# A nanobody against a Cardiobacterium DUF2167 protein

The target was a DUF2167 domain-containing protein from Cardiobacterium, possibly a single domain of it.

Target sequence: MTDIATLTPPKGWKILNRTEQQTFIREHLGDTSDIIAIALPNGGDGSVFAQLSYSPVGYVDDNIPIDPTRVRQGISEDLDILNQESGLSGKDAVRWKTFAPAPKYDQASRCVEYGVELSVSGDPALNLYKMCLVRNGALILTLVGTPEDGLELSHWVITPQNDLRYERFDPKSDRRAEGNLINLLLMNRFI

Starting nanobody, numbered sequentially along the chain: QVQLVETGGGLVQAGGSLRLSCAASGSTSSIWLNGWFRQAPGKEREFVATIIVKSGSTYYADSVKGRFTISRDNGKNMVYLQMHSLKPEDTAIYYCAAARLGFSLFSDSHWYWGQGTQVTVSS

The two are predicted to dock like this:
């Protein structure tokens, strides 16, 4: 499927093969060349899914503090664009509700886990994210659904290919990411 | 998993009327918002009308208010755009669109799109 990383789903989910993945991307996600895996629950209709993306921005130094306020602001600006482009206002607008939970960096795994709960015309939606730093960028797992779907990041395993592991960075041959990217990666749509 | 197919486009004289239809098929249970967008040659795609599936609430671009009506037949998974008092500036490819619950913030798209139907309004 890919020479970047393997996504291991929990029981009750399947990883799409290459053809199925390409079809799902065209039908649900649009122009997304950075997706390396898609998973669906067995018997699902595509409204609940998981995706693994790879952002090859270069080596990201992990000593930069996460700014949840900046991440929320970036997400809220994206929602404003969605609402404006769709003509939505008032009670029907897509609205930020809360982090579920706020982003927190785990030094041992070199990953940031967080969740975003939204109101979609009064109905809850939930995105859970796990962003893991690797040698040449970041791997981003996104779980899409609602709070009632029982989504949990801890049920998923991301296994980078051995040569892509963060510790394999070679300053002689590898590029460093420019600038302070960790907060920008957490709100990817605005940059 | 969702396919949208538009019909009803065509050539019409200014002041005339057309009704566009959009048939949705596939996995439609998560669709919360339907819409019509349009793209004239050399212009960006623009919002025309949206309808909230659950409540039936509707929203319109200022340029079409009072002339266009969006509606939905929930039993048939059909979305309609009734257009009256058409003007030459309404000439465009009209796209049916649907948005699903549970969207990825790292995705470029929150919409399923149809392939479009041409509306041409002659003066």
């Amino acid at each position: 499927m890919t020479d970047i990383a393997t996504l291991t789903p929990p029981k009750g989910w399947k990883i799409l093969n290459r053809t199925e993945q390409q079809t799902f991307i065209r039908e649900h996600l649009g122009d997304t060349s950075d997706i390396i895996a898609i998973a669906l629950p067995n018997g699902g209709d595509g409204s609940v899914f998981a995706q693994l993306s790879y952002s090859p921005v270069g080596y990201v130094d992990d000593n930069i503090p996460i700014d949840p306020t900046r991440v929320r602001q970036g997400i809220s600006e994206d929602l404003d664009i969605l609402n404006q482009e769709s003509g939505l206002s008032g009670k029907d607008a897509v609205r930020w509700k809360t982090f579920a939970p706020a982003p927190k960096y785990d030094q041992a795994s070199r990953c940031v886990e967080y969740g975003v709960e939204l109101s979609v015309s009064g109905d809850p939606a939930l995105n859970l994210y796990k962003m893991c730093l690797v040698r040449n960028g970041a791997l981003i797992l996104t779980l899409v659904g609602t709070p009632e779907d029982g989504l949990e990041l801890s049920h998923w395993v991301i296994t980078p290919q051995n040569d892509l592991r963060y510790e394999r960075f070679d300053p002689k041959s590898d590029r460093r990411a420019e600038g302070n990217l960790i907060n920008l990666l957490l709100m990817n749509r605005f940059i | 998993q969702v396919q949208l197919v538009e019909t009803g486009g065509g050539l019409v004289q200014a002041g005339g009327s057309l009704r566009l239809s959009c048939a949705a098929s596939g996995s439609t249970s998560s669709i919360w918002l339907n819409g019509w967008f349009r793209q004239a040659p050399g212009k960006e795609r623009e919002f025309v009308a949206t309808i909230i599936v659950k409540s039936g609430s509707t929203y319109y671009a200022d340029s079409v208010k009072g002339r266009f009506t969006i509606s939905r037949d929930n039993g048939k998974n059909m979305v309609y755009l009734q257009m009256h008092s058409l003007k030459p500036e309404d000439t465009a490819i009209y796209y049916c669109a649907a948005a699903r619950l549970g969207f990825s913030l790292f995705s470029d798209s929150h919409w399923y799109w149809g392939q479009g139907t041409q509306v041409t309004v002659s003066s």

None of these binders was made or tested, and all structures and binding effects are computed predictions.

## CDR3 and the neighboring loops

The first mutant combined Y59G+F103Y+S109T. In CDR2, Y59 had lain against target G87 and L88 and hydrogen-bonded to D92. In CDR3, F103 had touched target L79 and L118 and made a backbone hydrogen bond to N127, while S109 grazed target H28, L29 and G30. The mutant was predicted to bind far worse, and the starting design remained the running best. No reliable binding geometry emerged, so neither new contacts nor individual blame could be assigned.

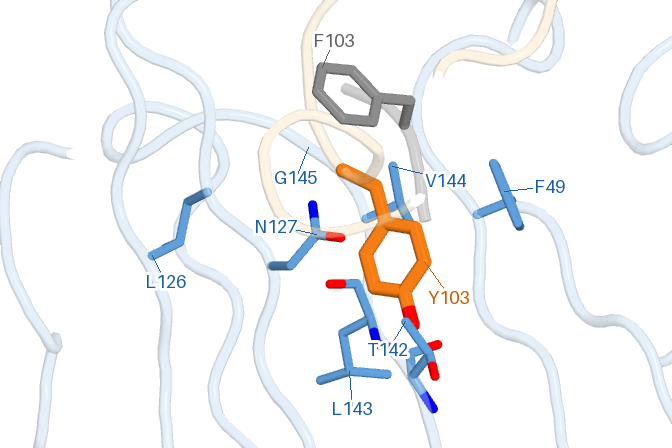
F103Y, laid onto the earlier pose near target F49, N127 and V144, with the old side chain gray, the new one orange and target residues blue. Dashes in these pictures mark polar contacts in a single prediction; the text goes by what most predictions agree on, which may be fewer bonds.

S104N changed a CDR3 serine that had only brushed target Q51, N127, Y129 and T142. The modelled interaction got stronger, and this mutant became the running best. N104 hydrogen-bonded to target Q51 and rested against F49 and V144. Its longer side chain probably brought a polar group within reach of partners that serine had hardly engaged.

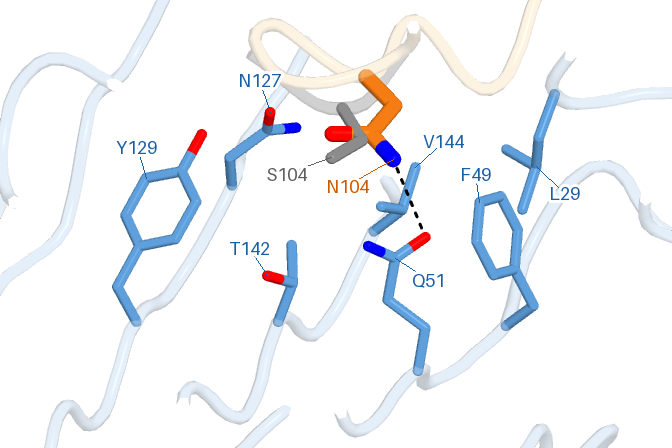
S104N among target F49, Q51, Y129 and V144.

W32Y+I52D altered the tryptophan in CDR1 that covered target L88, V94, V120 and S121, and the isoleucine in CDR2 beside target D92. The pair was predicted to be very harmful and was dropped. The complex could not be modelled with confidence. A smaller ring may have covered the hydrophobic patch less well, and an aspartate may have repelled D92, but the swaps were not tested separately.

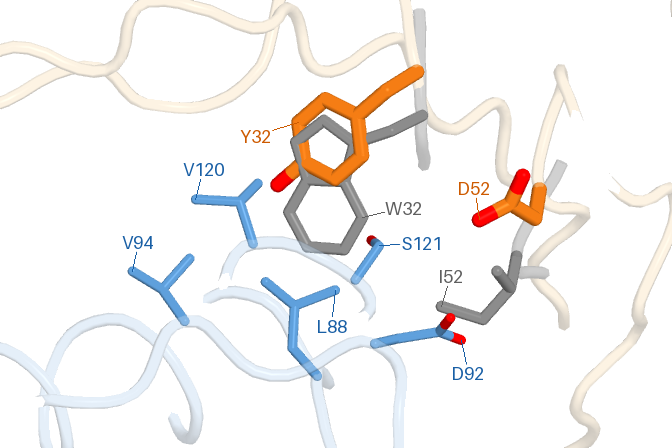
W32Y+I52D near target L88, D92, V94, V120 and S121.

G102R+F106Y+Y112R made three swaps in CDR3. G102 had skimmed target S47, F49 and V144. F106 had contacted target Y129, M187 and N188, and Y112 had leaned on and hydrogen-bonded to target E27 and H28. The result was a better predicted binder and the new running best. R102 reached target S47, G145 and T146, and Y106 hydrogen-bonded to target Y114 while keeping contact with Y129. R112 met target G30 and bonded to the backbone of R26. The long arginines plausibly extended the interface, although this mutant could not apportion the credit.

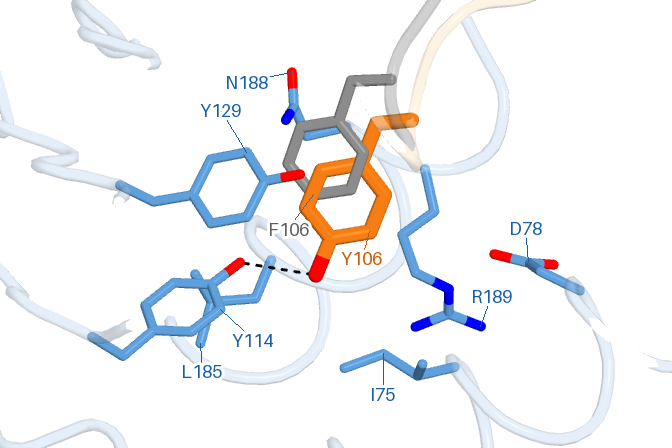
F106Y near target Y114, Y129, N188 and R189.

## CDR1 and the base of CDR3

G26V+A99I enlarged two residues, in CDR1 and CDR3 respectively, that had no lasting contact with the target. The swaps were predicted to be helpful, and both were carried into the running best. V26 still made no steady contact, and I99 only grazed target L82 and S86. Such light contact explains little, so the added bulk may instead have supported the binder's loops.

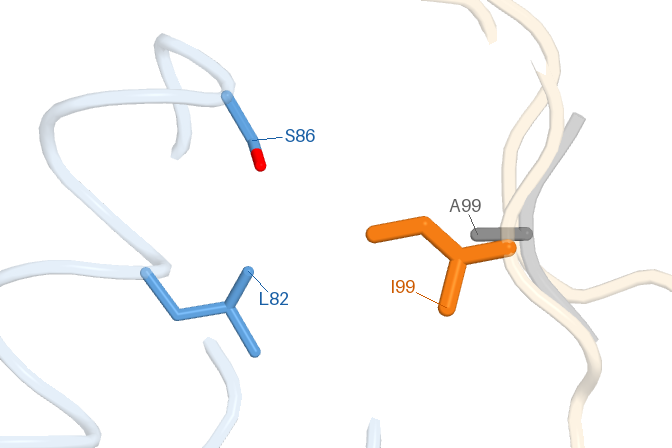
A99I beside target L82 and S86.

I99T then replaced that isoleucine, with its faint contacts to target L82 and S86. The modelled interaction got much weaker, and I99 stayed. T99 had no steady target contact. Because isoleucine and threonine both branch at the beta carbon, the loss suggested that nonpolar bulk mattered here, perhaps for holding CDR3 in shape.

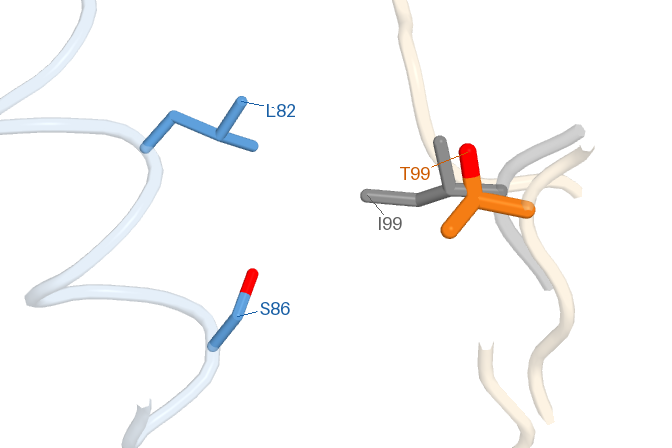
I99T beside target L82 and S86.

## The middle of CDR3

L105R replaced a leucine that touched target I75 and hydrogen-bonded through its backbone to N127. This mutant was predicted to bind much worse and was discarded. The binder shifted on the target, and R105 lay close to target R189. Trading a hydrophobic contact for two neighboring positive charges was the likely cost.

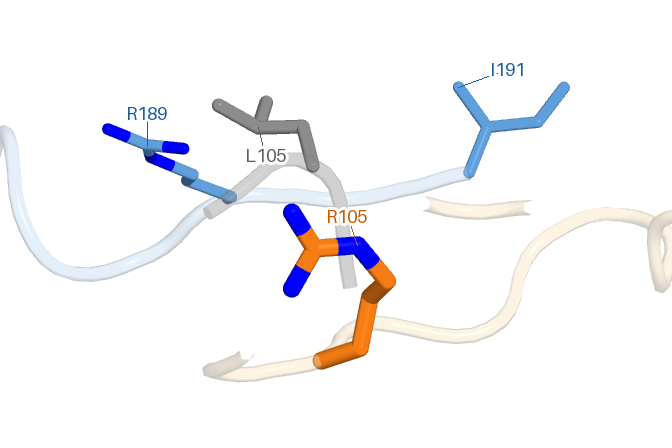
L105R near target R189 and I191, with the old binder laid onto the new pose.

F103Y returned, this time alone. In the running best, F103 sat against target L82 and V120, with a backbone hydrogen bond to N127. The added hydroxyl made a far poorer predicted binder, so phenylalanine was retained. Y103 kept the backbone bond but lay against target A125, G145 and T146 in a shifted pose. The ring's former hydrophobic site apparently accommodated a polar tip badly, which may also have hurt the first mutant.

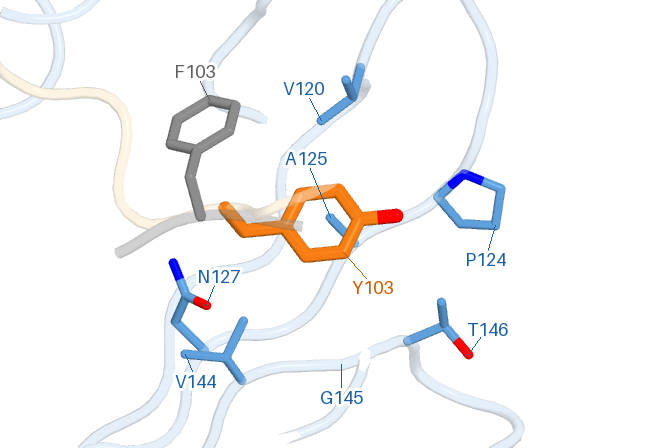
F103Y near target V120, A125, N127, G145 and T146.

N104I+Y106Q came next. By now N104 hydrogen-bonded to target Y129 and touched T142, while Y106 bonded to target Y114 and nestled against Y114, Y129 and N188. Predicted binding was far worse, and neither swap was kept. I104 touched target F49 but could form no side-chain hydrogen bond. Q106 preserved the bond to Y114 and the contacts with Y129 and N188. Losing the amide at 104, the ring at 106, or both could have been responsible.

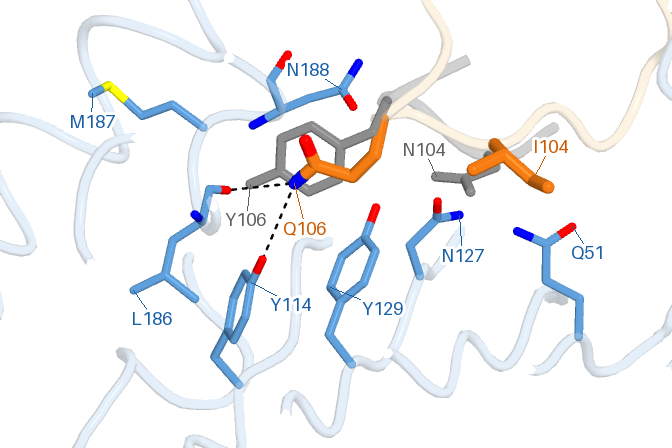
N104I+Y106Q near target Q51, Y114, Y129 and N188.

Y106F removed only the hydroxyl that bonded to target Y114. The swap was predicted to be harmless but brought no gain, so the running best kept tyrosine. F106 contacted target I75, Y129, M187 and N188, with a backbone hydrogen bond to N188. Either ring seemed to serve, suggesting that the earlier three-swap gain owed more to one or both arginines.

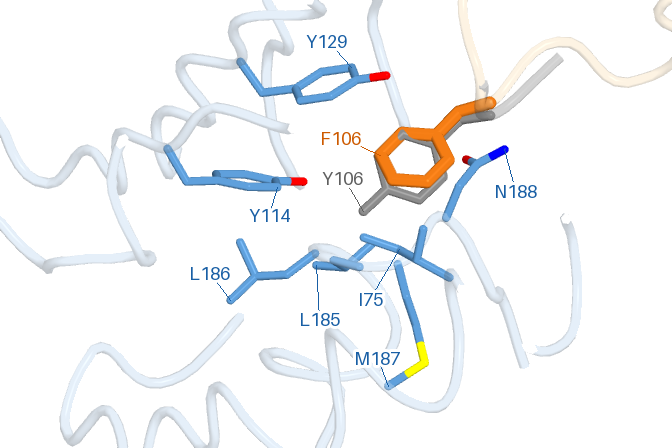
Y106F among target I75, Y114, Y129, M187 and N188.

## The CDR2 edge

Y59R exchanged the tyrosine that lay along target G87 and L88 and hydrogen-bonded to D92. The modelled interaction got weaker, and the swap was not adopted. R59 formed a salt bridge with target D92 and bonded to the backbone of G87, but lost contact with L88. A charge pair, likely exposed to water, evidently did not repay the loss of the ring's packing.

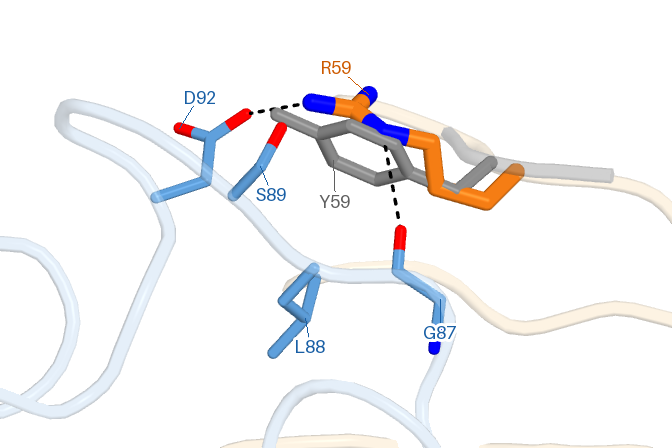
Y59R beside target G87, L88, S89 and D92.

## Along CDR3 and out to CDR1 and CDR2

R100D+N104L changed two CDR3 residues. R100 had touched target H28 and F49 and bonded to the backbone of G46, and N104 had engaged target Y129 and T142. The mutant was a much poorer predicted binder and was set aside. In an altered pose, D100 made no steady contact and L104 touched target V120. A short acid could hardly reproduce arginine's reach, and leucine lacked the amide, so either swap may have contributed.

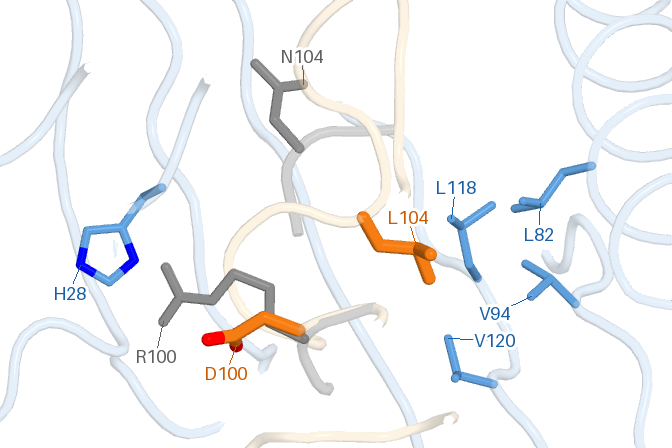
R100D+N104L near target H28, L82 and V120, with the old binder laid onto the new pose.

L33F+L101M+L105S replaced three leucines. L33 in CDR1 had touched target L88, L101 had brushed target V120 and D123, and L105 had engaged target I75 and N127. Together the swaps were predicted to be very harmful, leaving the running best unchanged. The binder moved, and neither M101 nor S105 held a steady contact. F33 occupied target L88, V94 and V120, while the binder's W32 lost L88, V94 and S121. The new ring may have displaced the tryptophan, though losing L105 could also have mattered.

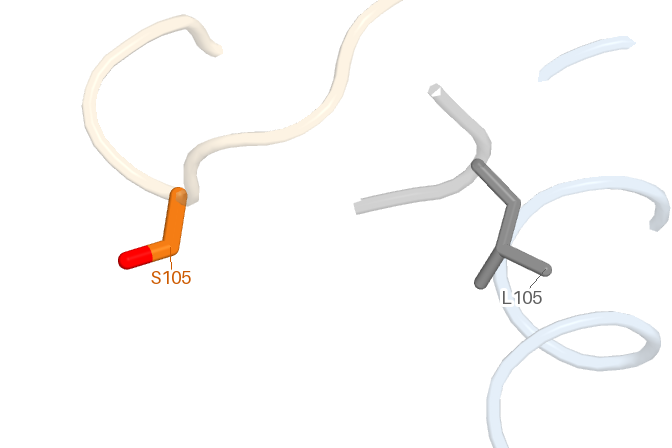
L105S, with the old binder laid onto the new pose and no target residue close enough to draw.

Y106P+R112Y removed the ring that met target Y114, Y129 and N188, and the arginine that bonded to the backbone of target R26 beside L29 and G30. The modelled interaction got far weaker, and both swaps were rejected. P106 touched target D78, M187 and N188, and Y112 bonded to the backbone of target H28, L29 and G30. The binder's L105 lost its hold on I75 and N127. Since earlier designs had accommodated Y112, distortion of the loop by proline was a plausible but unproven cause.

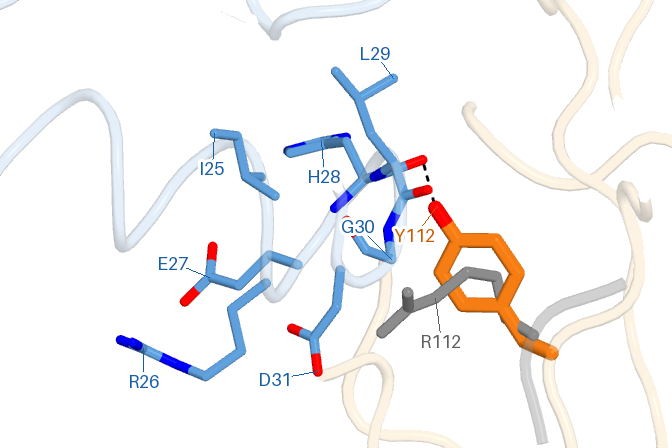
R112Y beside target R26, H28, L29 and G30.

I52Y+R100Y put aromatic rings in place of I52, which touched target L88, D92 and S121, and R100, which engaged target H28, G46 and F49. This mutant was predicted to bind far worse and went no further. Its placement on the target was too uncertain to read contacts from. Crowding by either ring was possible, but the cause remained unresolved.

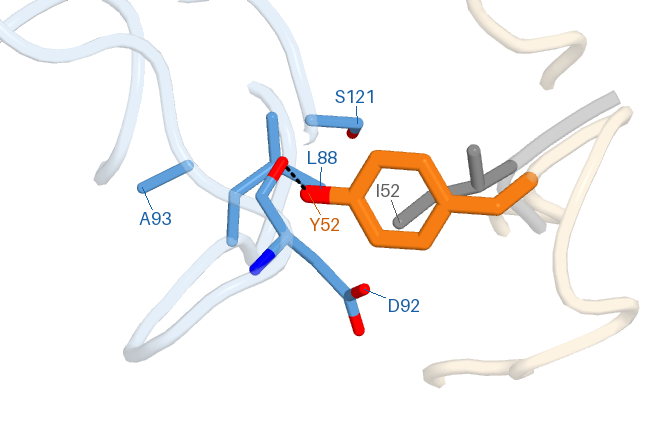
I52Y near target L88, D92, A93 and S121.

S29V changed a CDR1 serine that by now only skimmed target D45. Predicted binding was essentially unchanged, and serine stayed. V29 touched target H28, and the binder's T28 picked up D45. These contacts were probably too peripheral to matter much.

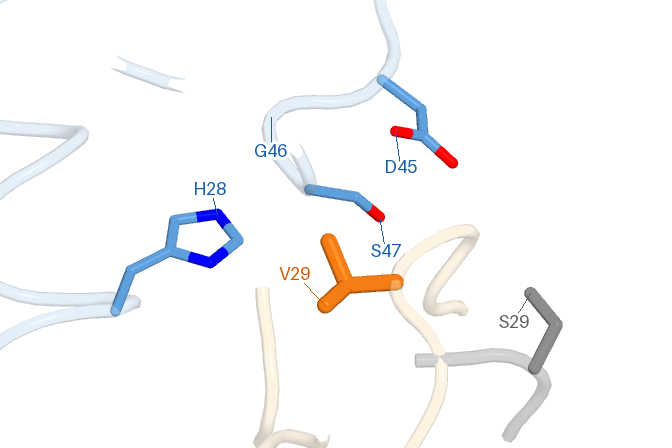
S29V near target H28, D45, G46 and S47, with the old binder laid onto the new pose.

## The whole interface

The best design overall carried G26V+A99I+G102R+S104N+F106Y+Y112R. It was predicted to bind far better than the starting nanobody, with a confidently modelled interface.

Final sequence: QVQLVETGGGLVQAGGSLRLSCAASVSTSSIWLNGWFRQAPGKEREFVATIIVKSGSTYYADSVKGRFTISRDNGKNMVYLQMHSLKPEDTAIYYCAAIRLRFNLYSDSHWRWGQGTQVTVSS

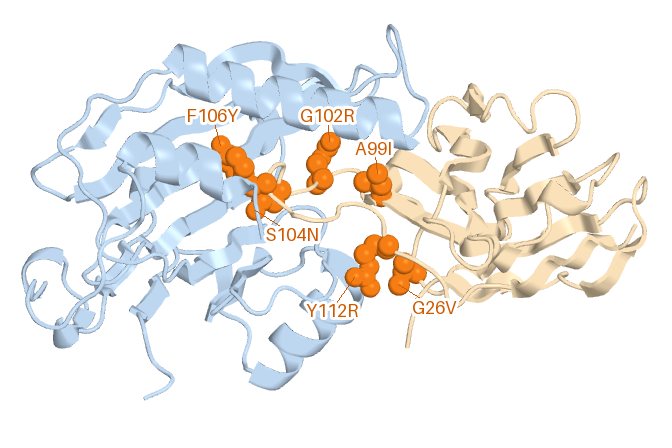
The final complex, with the target pale blue, the binder pale orange and the side chains that differ from the start shown as orange spheres.

Against this target, the predictions favor a CDR3 that combines hydrophobic contacts with well-placed hydrogen bonds. Single swaps supported nonpolar bulk at binder position 99, phenylalanine at 103 against target L82 and V120, asparagine at 104 near target Y129, and leucine at 105 against target I75. Position 106 accepted either phenylalanine or tyrosine beside target Y129. Arginines at 100, 102 and 112 reached target backbone groups, though their individual value was never isolated.

Outside CDR3, the predictions favor tyrosine over arginine at 59, and the best design kept W32, L33 and I52 around target L88, with K54 paired to target D123. Position 29 tolerated serine or valine. The changes to avoid are a hydroxyl on the ring at 103, threonine at 99 and a positive charge at 105 near target R189. Aliphatic residues at 104, proline at 106 and replacements at 32, 52 or 100 also warrant caution, although they were tried only in combination with other swaps.